The target is holo-ACP synthase from Archangiaceae.

Target sequence: MRLVGHGIDIVEVGRIRDLLATSREDFEPAWFTSVEQEAARQHPDPAAFYARRHAAKEAVLKALGTGLTQDIAPIDVEIQAQESGAPVVVLSGGALAVAKQLGIRRWLLSISDTEHLAIASALALQDDS

Starting minibinder: GFKPMDLTKPEAADWLLKLFDRDAAKFVRRKERGQGRPLSDRQRAIVDAALDKHKDKIREMNA

The two are predicted to dock like this:
Amino acid sequence: MRLVGHGIDIVEVGRIRDLLATSREDFEPAWFTSVEQEAARQHPDPAAFYARRHAAKEAVLKALGTGLTQDIAPIDVEIQAQESGAPVVVLSGGALAVAKQLGIRRWLLSISDTEHLAIASALALQDDS
Amino acid sequence: GFKPMDLTKPEAADWLLKLFDRDAAKFVRRKERGQGRPLSDRQRAIVDAALDKHKDKIREMNA
Repeated sequence: MRLVGHGIDIVEVGRIRDLLATSREDFEPAWFTSVEQEAARQHPDPAAFYARRHAAKEAVLKALGTGLTQDIAPIDVEIQAQESGAPVVVLSGGALAVAKQLGIRRWLLSISDTEHLAIASALALQDDS
Repeated sequence: GFKPMDLTKPEAADWLLKLFDRDAAKFVRRKERGQGRPLSDRQRAIVDAALDKHKDKIREMNA
């Protein structure tokens, strides 16, 4: 199992809370899919929920090396949860196309948070060859 | 560019922790630049607590 991309991001929960309070109509649809928005509405702290997703998406995008393409948006990365609570990365659009070009077959995503910060690490993996 | 790493190797966890420490240091520098001064003791404690919590997850990612 070979690591071919790696990304880390750290997000202040308070910054996300401020964006939701002052700029939700622009911020929310630019960053979060309808699936993620529905999940956030059911969460007791939407700002913390979104901070975790924001950090995870940034980590995934960094692992893809997206500085070489302008066709990738944060909504191309959707973060879902398994029944266990483990995060799952689902790519679409330009992000999926880049992942295929890089031979990425799996993702390992870890997310941590405290009251103040959300942290994500994303590992892009290909099969051994 | 990024160099591929075999996650089954025993040194992989150490390498991932070094990458995490590097990017965590970048976050601290960006925050200090934005506020125009070093982190206070309270700010550092908050950051360190979150970073330490995440390091445990990194140690487990290739288990």

All structures and binding outcomes here are computed predictions, with no measurements behind them.

## Round 1: position 47

The prediction is that changing binder valine 47 to alanine weakens binding. Both side chains only graze target Leu117, so the contacts do not explain the loss. The starting design remains the current lead.

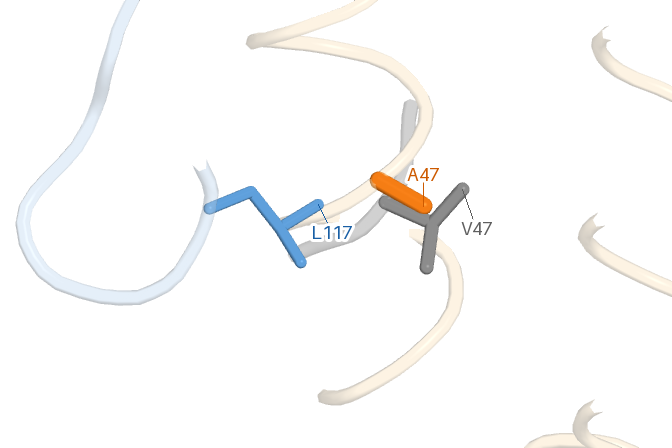
Valine 47 to alanine beside target Leu117, with the old side chain gray, the new one orange and the target blue. Here and below, any dashes link polar atoms that lie close in one sampled model; a bond that most other predictions lack is treated as absent in the text.

## Round 2: position 15

Tryptophan 15 to phenylalanine versus the current lead: a large predicted advantage to the lead. Trp15, in the binder's first helix, rests against target Leu3. The smaller ring may cover that strand less well, but the variant cannot be placed reliably on the target.

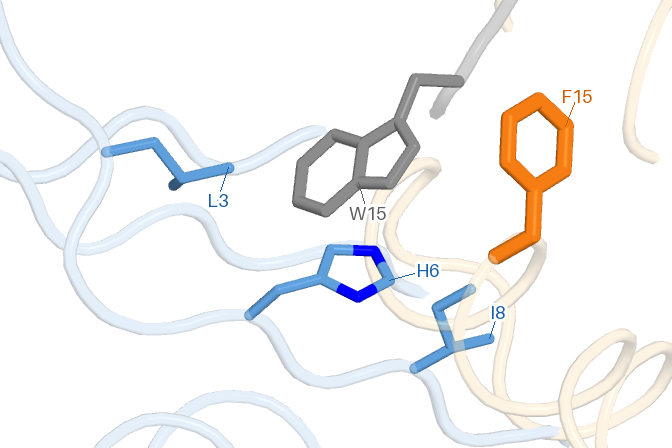
Tryptophan 15 to phenylalanine, overlaid on the earlier pose near target Leu3, His6 and Ile8.

## Round 3: positions 31 and 54

Introduce lysine 31 to glycine with histidine 54 to arginine, and predicted binding declines sharply. In the lead, Lys31 forms a salt bridge with target Glu12, while binder His54 nestles against the sheet and hydrogen-bonds to target Ser112 and Ser121. Glycine cannot make that bridge, and arginine may be too long for the histidine's site. No dependable pose emerges, and either substitution could be responsible.

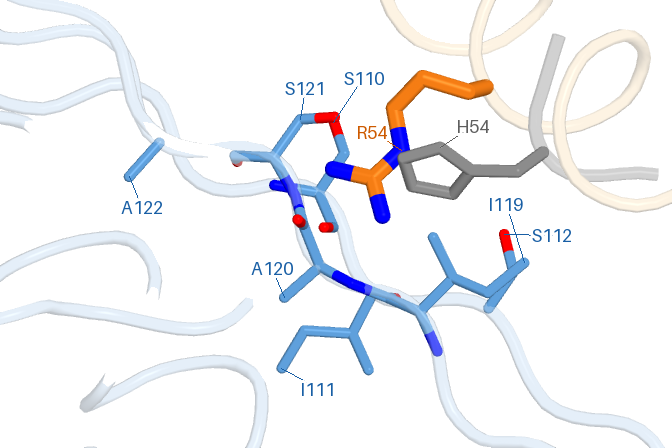
Histidine 54 to arginine, overlaid on the earlier pose near target Ser110, Ser112 and Ser121.

## Round 4: positions 16 and 53

The expectation is that leucine 16 to tyrosine with lysine 53 to proline greatly weakens binding. Binder Leu16 touches target Leu123, and binder Lys53 hydrogen-bonds to the backbone of target Asp113. Tyrosine could crowd a hydrophobic contact and proline could disrupt the second helix, though the variant's uncertain placement leaves both ideas open.

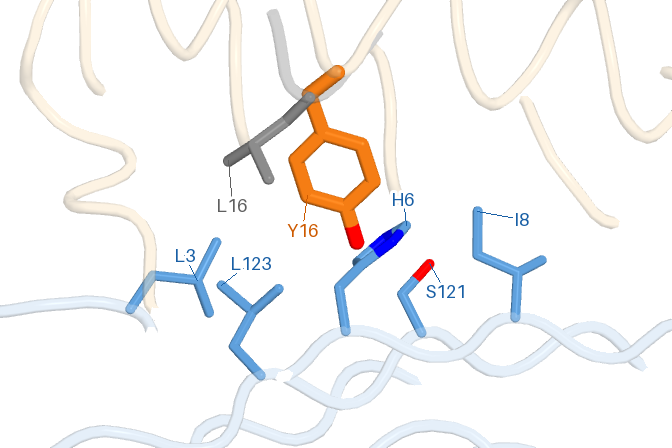
Leucine 16 to tyrosine, overlaid on the earlier pose near target Leu3, Ile8 and Leu123.

## Round 5: positions 24 and 31

Alanine 24 to isoleucine plus lysine 31 to tryptophan versus the current lead: predicted binding strongly favors the lead. Binder Ala24 only brushes target Ile10, and tryptophan cannot reproduce the lysine's salt bridge to target Glu12. Added bulk or lost charge on the first helix may be why no convincing complex emerges.

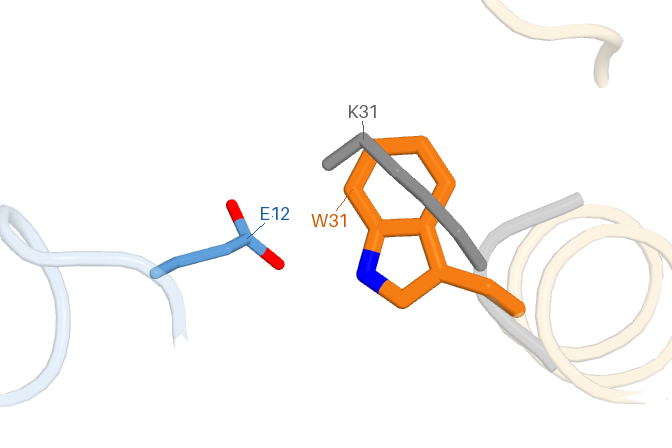
Lysine 31 to tryptophan, overlaid on the earlier pose near target Glu12.

## Round 6: positions 19 and 23

Introduce leucine 19 to valine with aspartate 23 to glutamate, and the result is a large improvement in predicted binding. These first-helix positions keep their respective target partners, His6 and Ile8. Around them, binder Trp15 shifts from target Leu3 to His6, and binder Phe27 gains target Glu12 and Leu117. The helix may settle better against the sheet, though neither substitution can take the credit alone. Both enter the current lead.

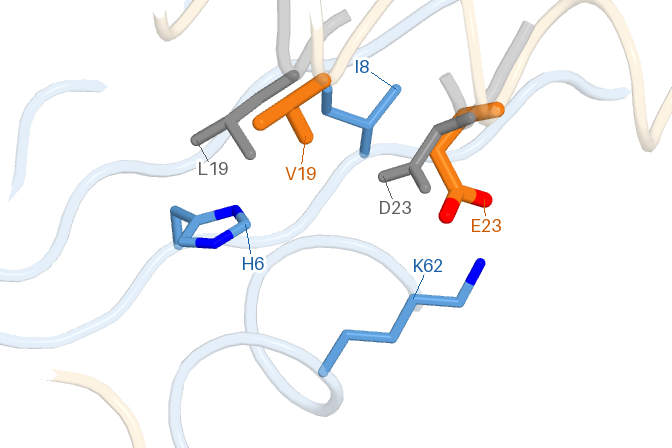
Leucine 19 to valine and aspartate 23 to glutamate, with target His6, Ile8 and Lys62.

## Round 7: positions 19 and 23

The prediction is that valine 19 to isoleucine with glutamate 23 to tryptophan weakens binding severely. Both add bulk where the lead meets target His6 and Ile8. Crowding is plausible, but there is no trustworthy pose to confirm it.

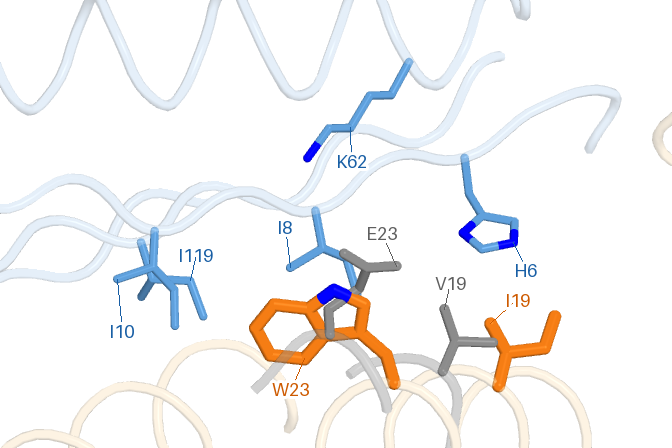
Valine 19 to isoleucine and glutamate 23 to tryptophan, near target His6, Ile8 and Ile10.

## Round 8: positions 7 and 27

Leucine 7 to alanine plus phenylalanine 27 to histidine versus the current lead: a large computed advantage to the lead. On the binder's strand, Ala7 keeps the backbone hydrogen bond to target Met1 but loses target Leu123 and Leu125. Binder His27 retains target Ile10 and Glu12 but loses Leu117. Reduced hydrophobic contact at either site could account for the drop.

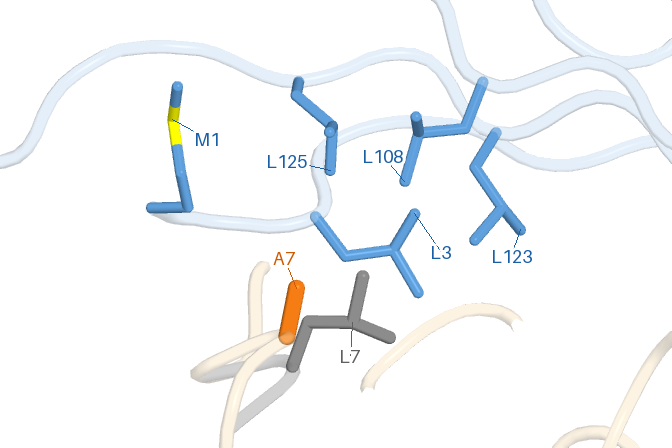
Leucine 7 to alanine, near target Met1, Leu123 and Leu125.

## Round 9: position 2

Change phenylalanine 2 to tyrosine, and modelled binding falls steeply. Phe2, in the binder's opening loop, lies along the target strand from Leu3 to His6, whereas tyrosine finds no lasting contact. The ring may no longer fit there once it carries a hydroxyl.

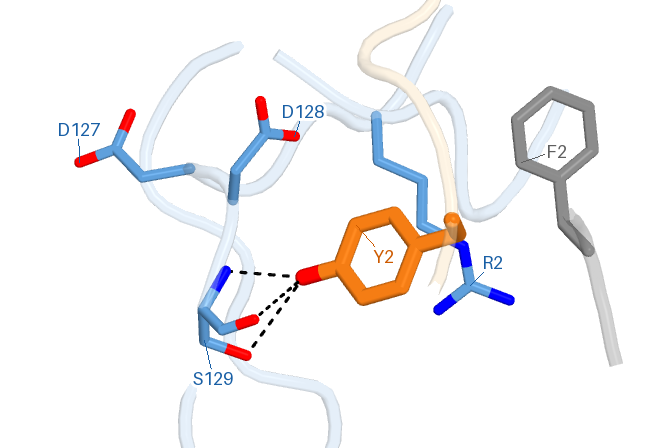
Phenylalanine 2 to tyrosine, with the old binder overlaid on the new pose near target Arg2, Asp127 and Asp128.

## Round 10: positions 7 and 23

The expectation is that leucine 7 to phenylalanine with glutamate 23 to valine greatly weakens binding. In the lead, Leu7 meets target Leu123 and Leu125, and binder Glu23 meets target Ile8. The ring may be too bulky, or valine may suit this part of the helix poorly. The variant's placement is too uncertain to tell.

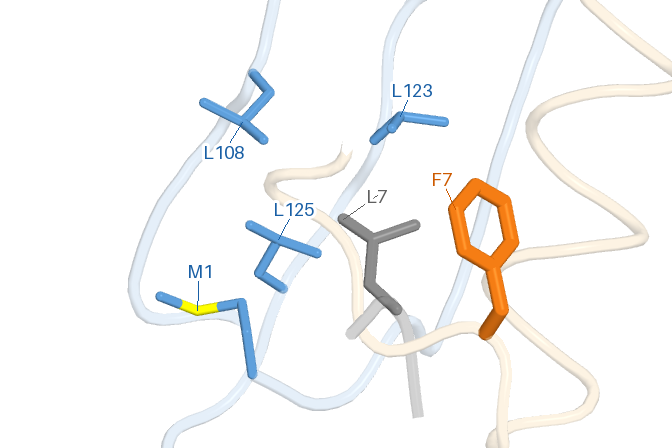
Leucine 7 to phenylalanine, overlaid on the earlier pose near target Met1, Leu123 and Leu125.

## Round 11: positions 8 and 51

Threonine 8 to valine plus leucine 51 to tryptophan versus the current lead: the lead is far ahead in predicted binding. Binder Thr8 only skims target Met1, as binder Leu51 does target Ile10 and Ile119. Such light contacts do not explain why the variant lacks a reliable pose, although tryptophan may need more room than it has.

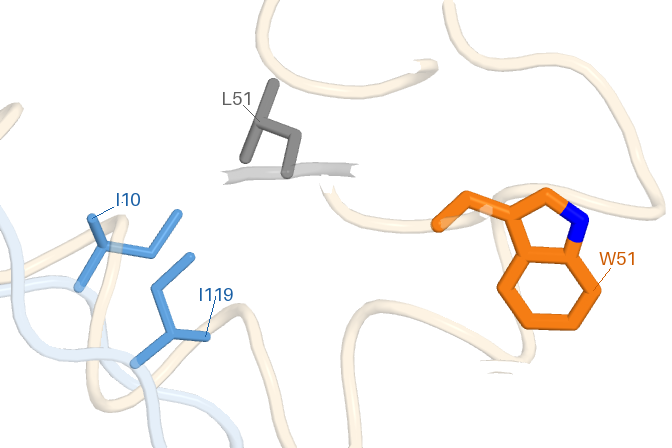
Leucine 51 to tryptophan, overlaid on the earlier pose near target Ile10 and Ile119.

## Round 12: position 62

Change asparagine 62 to leucine, and predicted binding improves. At the end of the binder's second helix, asparagine has no consistent target partner, while leucine lightly touches target Leu123. Binder Trp15 also regains target Leu3. A nonpolar side chain probably suits the edge of this hydrophobic patch, and Leu62 joins the current lead.

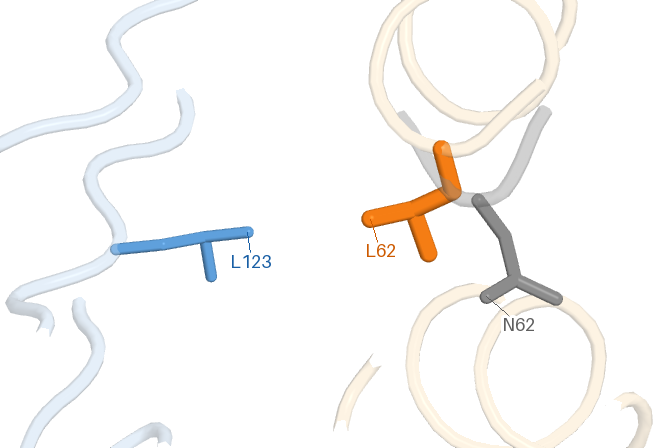
Asparagine 62 to leucine, beside target Leu123.

## Round 13: position 2

The prediction is that phenylalanine 2 to glutamate strengthens binding. Glutamate lies along target Val4, Gly5 and His6 and hydrogen-bonds to both the backbone and side chain of His6, which a phenyl ring cannot do. Binder Asp6 gains a salt bridge to target Arg2, and binder Lys9 and Leu16 reach target Met1 and Ile8, respectively. These gains apparently outweigh some lost packing at binder Leu7 and Val19. Glu2 is carried forward.

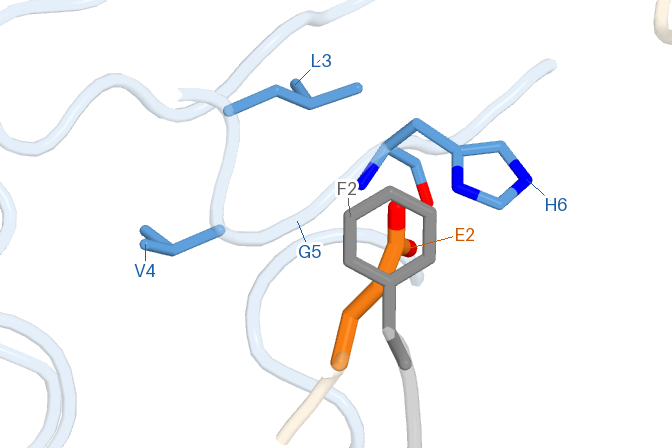
Phenylalanine 2 to glutamate, along target Leu3, Val4, Gly5 and His6.

## Round 14: position 31

Lysine 31 to glycine versus the current lead: a large predicted advantage to the lead. Made alone this time, the substitution removes the salt bridge to target Glu12. Binder Glu2 also loses its packing on target Val4 and Gly5 and its bond to the His6 backbone, despite gains at binder Leu7 and Val47. The charge pair probably matters, though glycine may also loosen the helix.

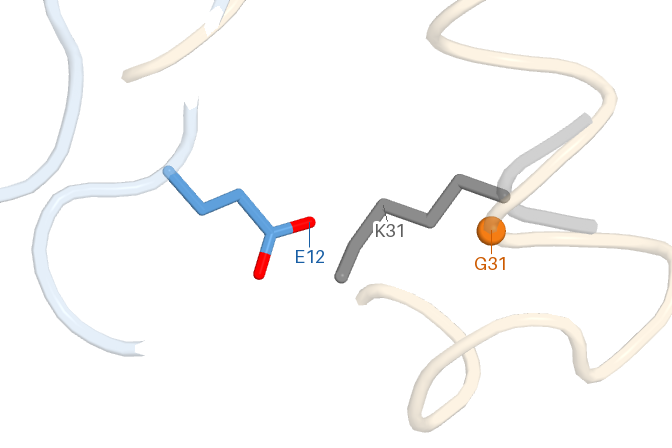
Lysine 31 to glycine, beside target Glu12.

## Round 15: position 1

Change glycine 1 to glutamate, and there is no real shift in predicted binding. The binder's first residue goes from grazing target Leu102 to having no stable partner, suggesting that it contributes little either way. The current lead keeps glycine.

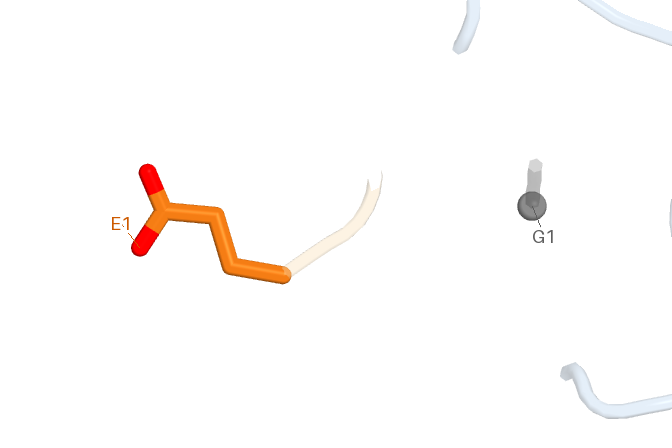
Glycine 1 to glutamate, with the old binder overlaid on the new pose and no target residue close enough to draw.

## Round 16: positions 2 and 4

The expectation is that glutamate 2 to asparagine with proline 4 to valine weakens binding. The shorter, neutral Asn2 loses the hydrogen bonds to target His6 and only brushes target Val4. The binder's new valine still meets target Arg2, but the salt bridge from binder Asp6 disappears. Lost reach or charge at position 2, or lost rigidity at position 4, could unsettle the loop.

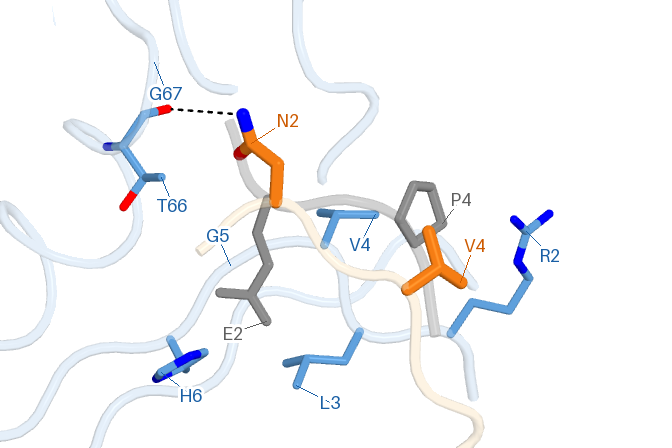
Glutamate 2 to asparagine and proline 4 to valine, near target Arg2, Val4 and His6.

## Round 17: position 61

Methionine 61 to histidine versus the current lead: predicted binding favors the lead. Met61, on the binder's second helix, spans target Leu108, Leu109 and Ser110. Histidine hydrogen-bonds to Ser110 but gives up the leucines, and binder Glu2 loses part of its hold. A flexible hydrophobic chain seems more useful here than the new polar bond.

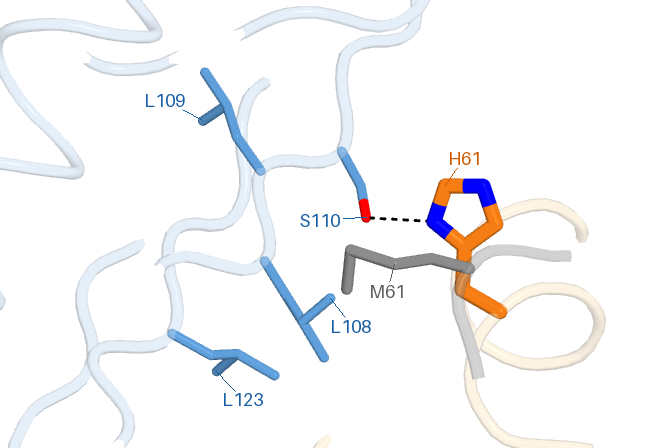
Methionine 61 to histidine, with target Leu108, Leu109, Ser110 and Leu123.

## Round 18: position 20

Change phenylalanine 20 to tyrosine, and computed binding declines. Both rings reach from the first helix to target Ile8 and Ile119, where a hydroxyl may be costly to bury. Binder Glu2 again loses contacts while binder Leu7 and Ala50 gain some, so the cause may not be purely local.

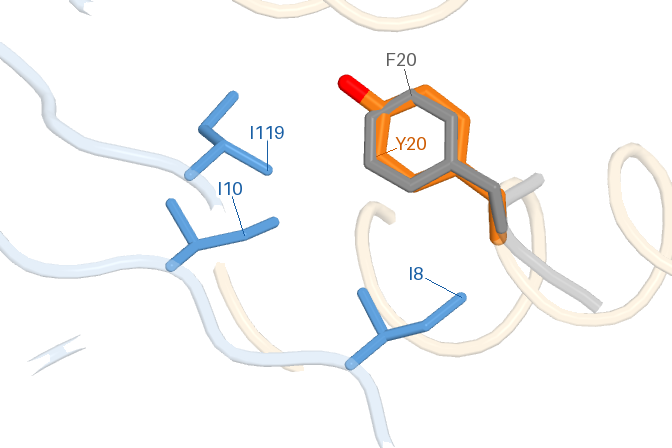
Phenylalanine 20 to tyrosine, with target Ile8, Ile10 and Ile119.

## Round 19: position 53

The prediction is that lysine 53 to arginine leaves binding about the same. Arginine trades the lysine's packing and backbone hydrogen bond at target Asp113 for contact with target Ser112. Binder Glu2 also loses its bond to the backbone of target His6, so neither bond appears essential. The current lead keeps lysine.

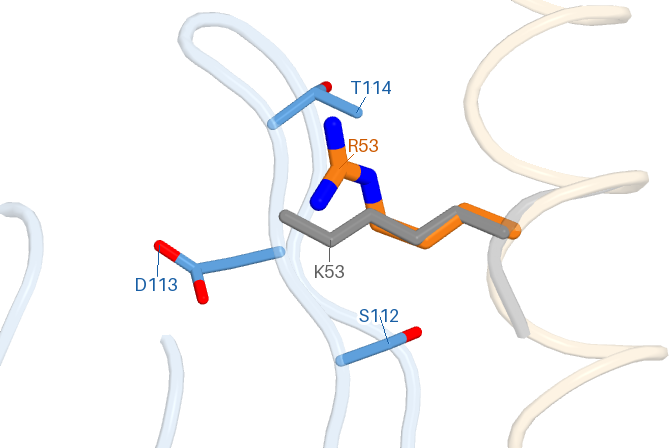
Lysine 53 to arginine, with target Ser112, Asp113 and Thr114.

## The final design and what the target wants

The best design comes from round 13 and is predicted to bind far better than the start. It carries phenylalanine 2 to glutamate, leucine 19 to valine, aspartate 23 to glutamate and asparagine 62 to leucine.

Final sequence: GEKPMDLTKPEAADWLLKVFDREAAKFVRRKERGQGRPLSDRQRAIVDAALDKHKDKIREMLA

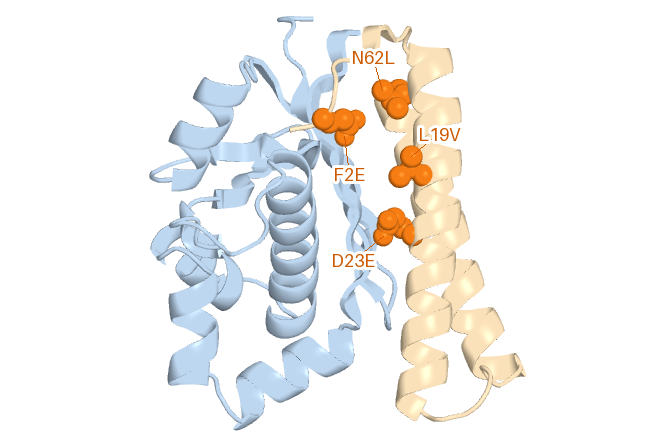
The final complex, with the target pale blue, the binder pale orange and the side chains that differ from the start as orange spheres.

The predictions favor a binder that pairs a short strand with the target's first strand and lays two helices across its sheet. Binder Met5 and Leu7 supply backbone hydrogen bonds to target Leu3 and Met1. Nearby, glutamate is preferred at binder position 2, where it reaches target His6, and binder Asp6 pairs with target Arg2.

Across the sheet, the modelled interface is mostly hydrophobic. Binder Trp15, Leu16, Phe20 and Phe27 cover target Leu3, Ile8, Ile10, Leu117, Ile119 and Leu123, and nonpolar side chains are favored at binder positions 61 and 62. Binder Val19 and Glu23 are supported as a pair. Among polar contacts, the predictions favor keeping binder Lys31 opposite target Glu12. Binder His54 looks well matched to target Ser112 and Ser121, though it is never changed alone.

The predictions argue against tyrosine at binder position 2 or 20, a smaller ring at 15, glycine at 31, alanine at 47 and histidine at 61. Paired substitutions that introduce a large aromatic side chain also fare badly, although the blame cannot be divided. Positions 1 and 53 tolerate glutamate and arginine, respectively, without a predicted gain.